Designing a nanobody against 4a-hydroxytetrahydrobiopterin dehydratase

The target is 4a-hydroxytetrahydrobiopterin dehydratase from Nitrobacteraceae: MAFEALFAKDLAKDLDKTPASLDELRTRVFYALQRHPLCRQVEFDIVSTPRTRRTNWTVSLHSVQPGALWTAHEIVADIQEAYELAAAA

The starting nanobody, numbered sequentially like the target: EVQLVESGGGLVQAGESLRLSCAASGSIFSIYNMGWYRQPPGKQREGVAAIFFDETIKYAESVKGRFAISKANAKNTVYLQMNSLRPEDTAVYYCKVKRRGQTYWGQGTQVTVSS

Structure prediction before any mutation:
Amino acid sequence: MAFEALFAKDLAKDLDKTPASLDELRTRVFYALQRHPLCRQVEFDIVSTPRTRRTNWTVSLHSVQPGALWTAHEIVADIQEAYELAAAA
Amino acid sequence: EVQLVESGGGLVQAGESLRLSCAASGSIFSIYNMGWYRQPPGKQREGVAAIFFDETIKYAESVKGRFAISKANAKNTVYLQMNSLRPEDTAVYYCKVKRRGQTYWGQGTQVTVSS
């Protein structure tokens, strides 16, 4: 099996995320949290991180009721798998 | 397709320990979102411990300090070390794996803690 073909397939898989602006990520996280009754009062900030293998952004969660923390992390993780923070144009 | 193989459940006395394992197979790609859930008798399934996509680890409050989740990335395997077990930890424990929007559940393993 050609090294380049396997490497390209793995790289494309790891880079298979949709680029999104800061405002788009904020909107997606906000509405995803709003859909879950336990998370409607959660406040957050989008925080960029040094690029790693998995994600270049995360959230800082505020005003999280104890029962909502697990669900909020699940929601954010799903978005992190699908979207990455785009560089400024 | 991802297939999950669970092991490590059983019957133990209160205060004892168990270690659960869940190996994901059938994919040549790494899996990063893995966790453990449990369903106590007559109750809804609840989260126990998870390693999320950004490597954040979370525990249910009822198990903090007693349970430890870990994974071996090279083996696509997640572990749950369960210490100081209590009768209320009795449940069917399920492995969950999430990859590219798809959720996979194991068949479950029974953990029973007698007083």

Every structure and binding outcome here is a prediction from modeled complexes, not a measurement.

1. What does E55G/R100L, in the binder's CDR2 and CDR3, do to the starting design? It is predicted to impair binding. Originally, E55 forms a salt bridge with target R54, and the backbone of R100 hydrogen-bonds to target E81. Glycine cannot make that bridge, but the variant's placement is too uncertain to blame either swap. The start remains the incumbent, the best design so far.

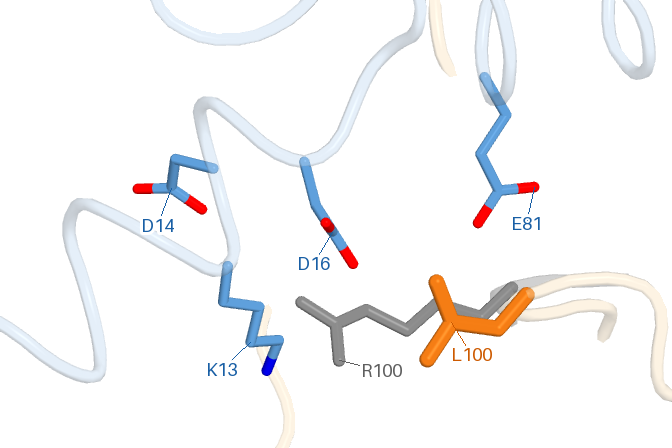
R100L near target K13, D14, D16 and E81, with the variant laid onto the earlier pose, the old side chain gray, the new one orange and target residues blue. The close-ups each come from a single predicted structure, whose polar contacts are dashed; only those that persist from model to model count as bonds in the text.

2. How does T56L fare in CDR2? Predicted binding stays about the same. The threonine only grazes target H73, so it may have little to lose. The model cannot place the leucine variant reliably, and the incumbent stays.

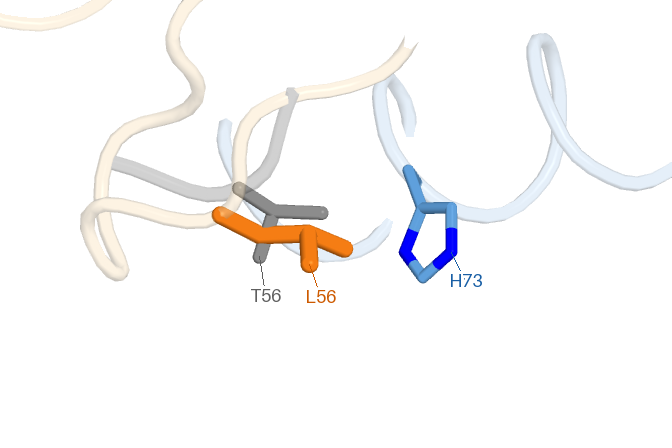
T56L beside target H73.

3. What comes of S30R/K98R, in CDR1 and CDR3? The pair is predicted to improve binding and becomes the incumbent. Neither serine nor arginine at 30 makes a steady contact. At 98, arginine keeps lysine's salt bridge to target D78 while its packing shifts from D78 to E74. Its broad, charged tip may suit this acidic helix, though neither swap is tested alone.

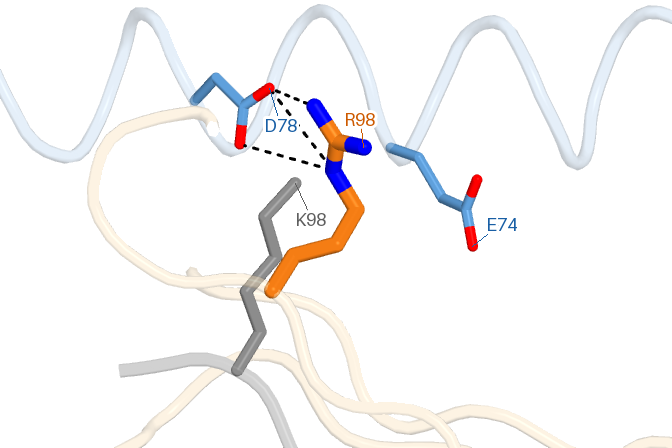
K98R with target E74 and D78.

4. And Y32S/F53L, which shrinks side chains in CDR1 and CDR2? Binding is predicted to improve, and both swaps carry forward. Y32 rests against target R54, whereas serine has no steady partner here. L53 keeps phenylalanine's packing on target R54, Q80 and E81 but gives up K17 and A77. Elsewhere, binder F29 gains a backbone hydrogen bond to R54, binder D54 packs on target T58, and binder E55 loses its salt bridge. Less bulk may let the loops settle differently.

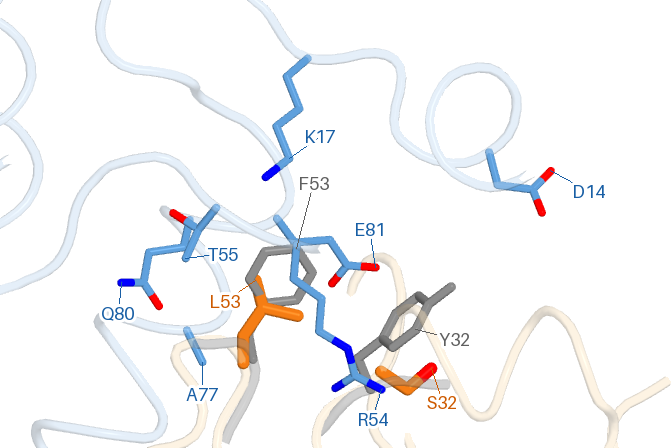
F53L and Y32S among target K17, R54, A77, Q80 and E81.

5. What happens with I31F in CDR1? It is predicted to improve binding greatly, making this variant the incumbent. Isoleucine merely brushes target R54, while F31 hydrogen-bonds to it through the backbone. Binder L53 adds packing on target T55, binder K58 packs on L69, and binder R99 forms a salt bridge with E81. Since the new bond at 31 does not use the ring, phenylalanine may work by reseating the loop.

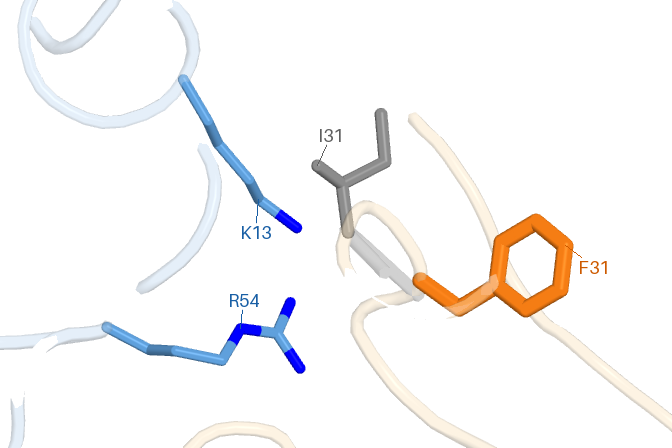
I31F near target K13 and R54, with the old binder laid onto the new pose.

6. How does a charge in CDR2, L53D, play out? The swap is predicted to impair binding severely and is dropped. Leucine lies against target R54, T55, A77, Q80 and E81. Aspartate holds only R54, albeit with a salt bridge, and binder S32 loses the contacts it has by now with target A77 and D78. New hydrogen bonds from binder D54 to H73 and Q80 do not compensate. Broad nonpolar packing seems worth more here than a charge pair.

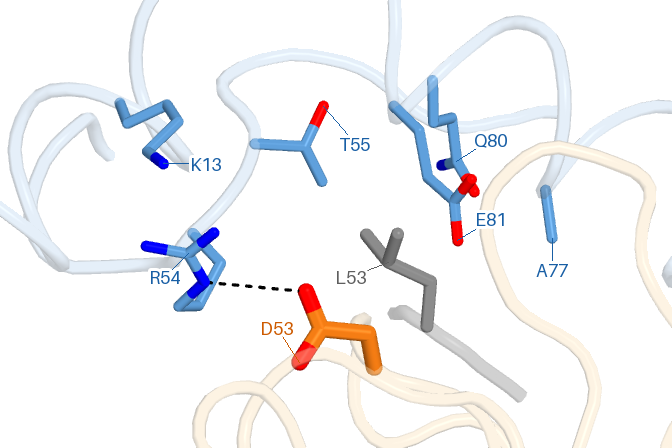
L53D among target R54, T55, A77, Q80 and E81.

7. Does R99Y in CDR3 make a difference? Hardly any is predicted, so the incumbent stands. Arginine's salt bridge to target E81 gives way to a glancing tyrosine contact. Meanwhile, binder R30 gains a bridge to target D14 and binder F29 loses its bond to R54. These changes may cancel, or the bridge at 99 may matter little.

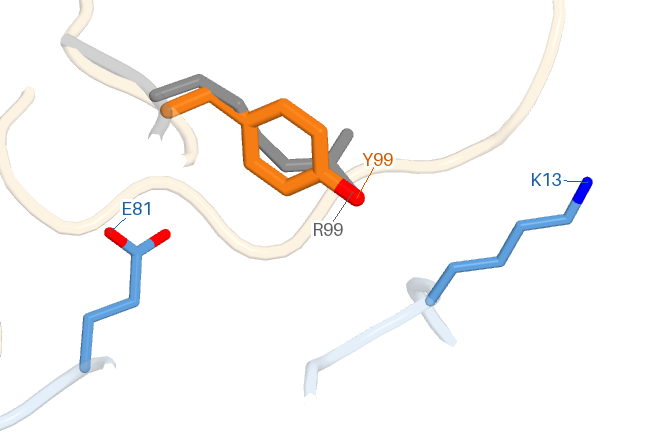
R99Y near target K13 and E81.

8. What about D54S in CDR2? This swap is predicted to impair binding sharply and is not kept. The binder's aspartate hydrogen-bonds to and packs on T58, in a target strand. Serine only skims T58 and Q80, and binder T56 slips off H73. Although binder E55 regains its bridge to target R54, the shorter, neutral serine apparently cannot anchor the loop.

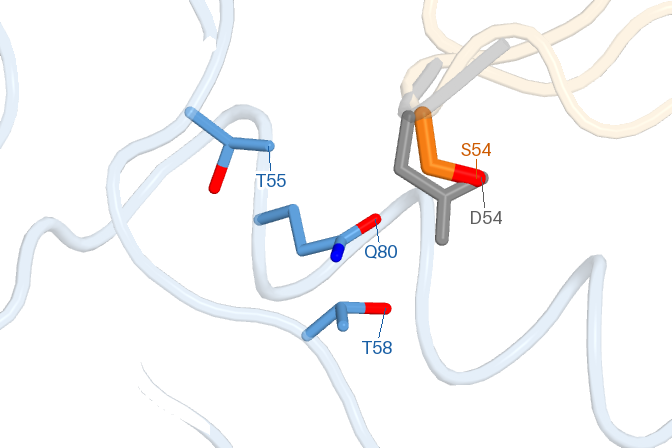
D54S with target T55, T58 and Q80.

9. Where does R100P take CDR3? It is predicted to impair binding badly, leaving the incumbent in place. R100 uses its backbone to hydrogen-bond to target E81. Proline has no amide hydrogen and restricts the backbone, either of which could disrupt that bond. With no dependable pose for the variant, this remains a guess.

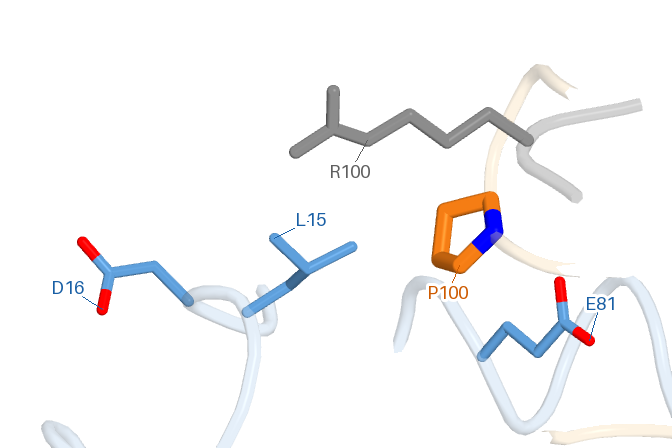
R100P near target L15, D16 and E81.

10. What follows from F52L/D54Q, both in CDR2? The pair is predicted to impair binding heavily and is discarded. In the incumbent, F52 packs on target H73 and E74, and D54 holds target T58. The variant has no well-defined placement. Replacing D54 is already costly in variant 8, so this says little about L52 itself.

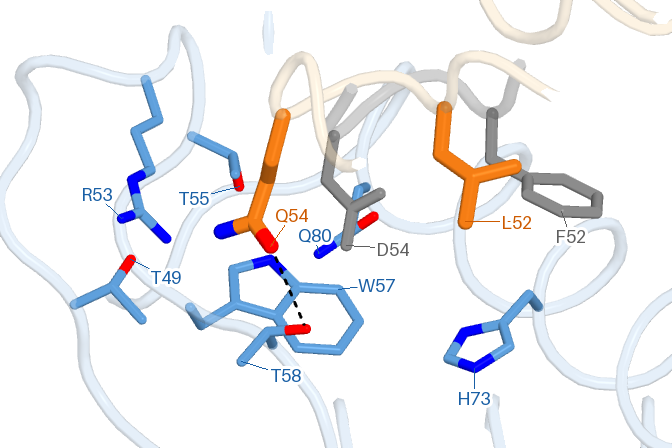
D54Q and F52L near target T55, T58, H73 and Q80.

11. How does N33T in CDR1 compare? It is predicted to improve binding and becomes the incumbent. Asparagine scarcely reaches target E74, while threonine packs against it. Binder R98 also packs on E74, and binder F52 on A77. The compact, branched side chain may fit the helix more snugly, outweighing the loss of binder Y37's hydrogen bond to E74 and R99's bridge to E81.

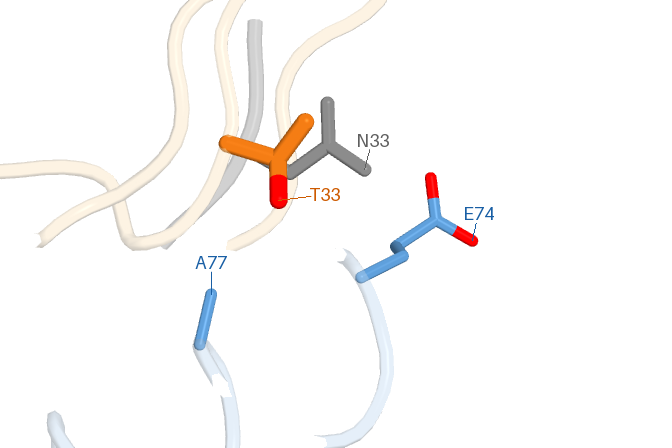
N33T with target E74 and A77.

12. What does R99Y do with T33 in place? Again, predicted binding is essentially unchanged, and the swap is left out. Here R99 sits near the like-charged target K13, while tyrosine lightly touches E81. Neighboring contacts shuffle, with binder F52 trading A77 for W70. Both tests suggest that position 99 contributes little.

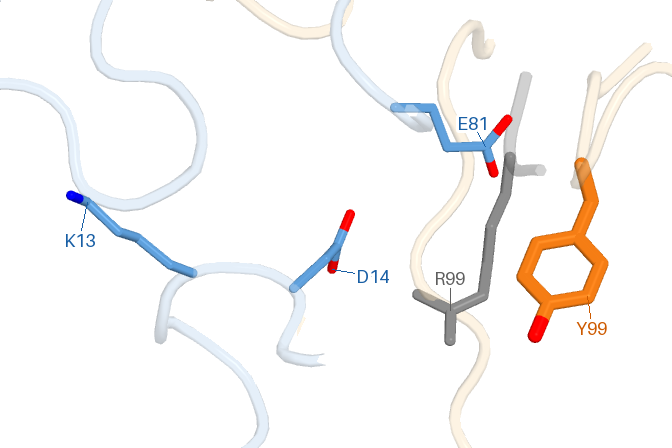
R99Y near target K13, D14 and E81.

13. What is the effect of S32L/L53I, in CDR1 and CDR2? Together they are predicted to impair binding greatly, so neither is kept. S32 nestles against target A77 and E81 and hydrogen-bonds to D78, but leucine only grazes R54. I53 keeps L53's contacts except T55, and binder T33 and R98 stop packing on E74. Crowding at 32 is a plausible cause, though isoleucine may contribute.

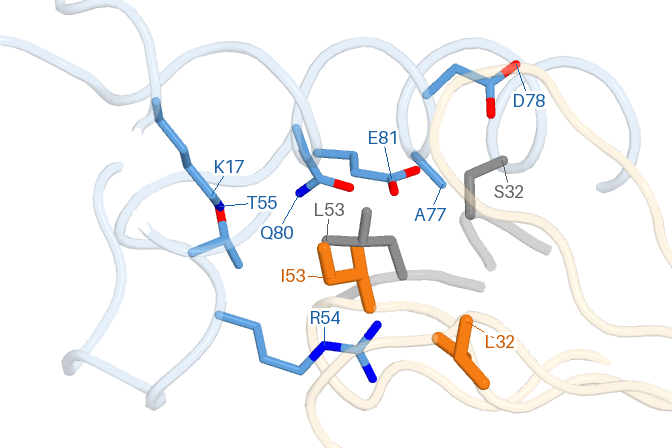
L53I and S32L among target R54, T55, A77, D78, Q80 and E81.

14. And the subtler S32A/T56V, in the same loops? This variant is predicted to impair binding steeply and is set aside. Each swap removes a hydroxyl. A32 still packs on target A77 and E81 but cannot hydrogen-bond to D78, while V56 loosens threonine's contact with H73. The lost bond is a likely culprit, although the two effects cannot be separated.

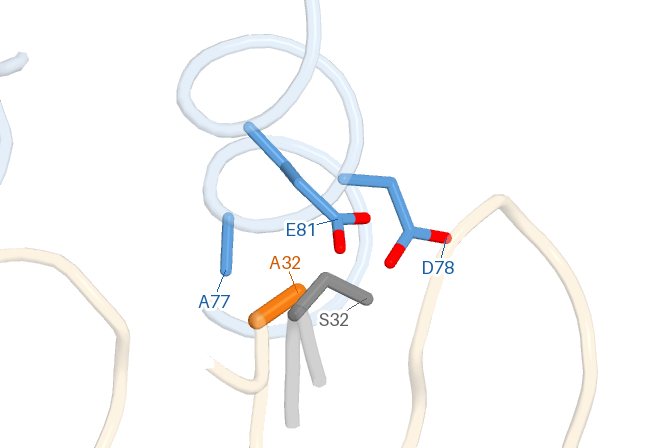
S32A with target A77, D78 and E81.

15. How does T33R in CDR1 turn out? The swap is predicted to impair binding drastically, and threonine stays. Where T33 simply packs on target E74, arginine forms salt bridges with E74, D78 and E81 and packs on A77. However, binder S32 loses its bond to D78, and both S32 and L53 lose A77. The long side chain appears to displace neighbors that fit better.

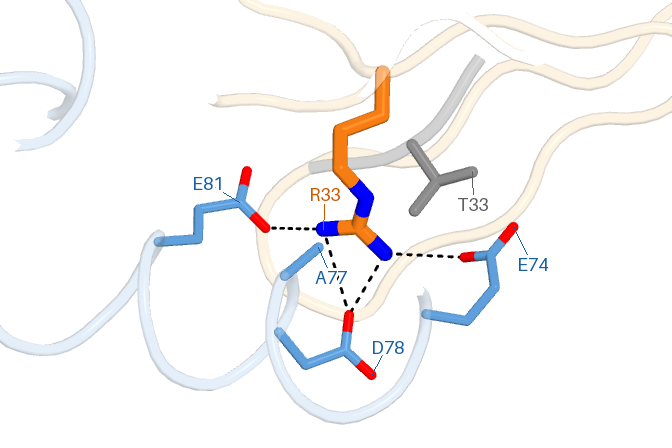
R33, from the T33R swap, among target E74, A77, D78 and E81.

16. What does A50K/L53F do in CDR2? It is predicted to impair binding profoundly and is rejected. The nanobody adopts a different pose. A50 packs on target W70, whereas K50 bridges to D14 and E81 and touches L15. F53 lands on D78 and I79, away from leucine's site. Since the starting design accommodates F53, a lysine too large to sit against W70 is the likelier cause, though it is not tested alone.

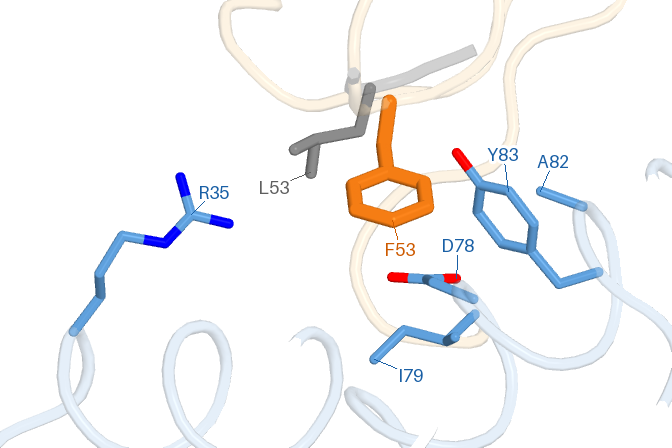
L53F near target D78, I79, A82 and Y83, with the old binder laid onto the new pose.

The best design overall is variant 11, carrying S30R/I31F/Y32S/N33T/F53L/K98R. Its interface is modeled with confidence, and it is predicted to bind far better than the start: EVQLVESGGGLVQAGESLRLSCAASGSIFRFSTMGWYRQPPGKQREGVAAIFLDETIKYAESVKGRFAISKANAKNTVYLQMNSLRPEDTAVYYCKVRRRGQTYWGQGTQVTVSS

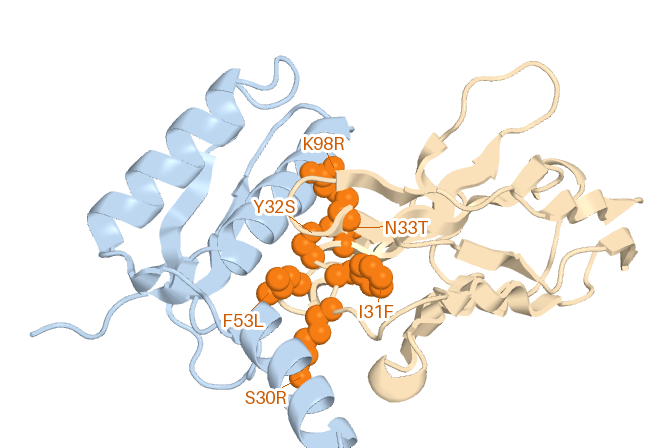
The final complex, with the target pale blue, the binder pale orange and side chains that differ from the start as orange spheres.

So what does this target want? The predictions favor a close fit along its helix from L69 to E81, with holds on loop residue R54 and strand residue T58. On the binder, that means a small hydroxyl-bearing serine at 32 for D78, a compact threonine at 33 for E74, a nonpolar leucine at 53 between loop and helix, and aspartate at 54 for T58. Phenylalanine is favored at 31, where the backbone bonds to target R54.

Around this core, binder Y37, A50 and K58 cover W70, and F52 lies on H73, E74 and A77, though their individual contributions are untested. Positive side chains at binder 30, 96 and 98 pair with target D14, E74 and D78, and the backbone at 100 bonds to E81. Position 99 accepts arginine or tyrosine.

The predictions argue against aspartate at 53, serine at 54, arginine at 33 and proline at 100. Paired swaps also cast doubt on replacing S32 or putting lysine at 50. Above all, they disfavor gaining salt bridges at the expense of the packing and hydrogen bonds that seat CDR1 and CDR2.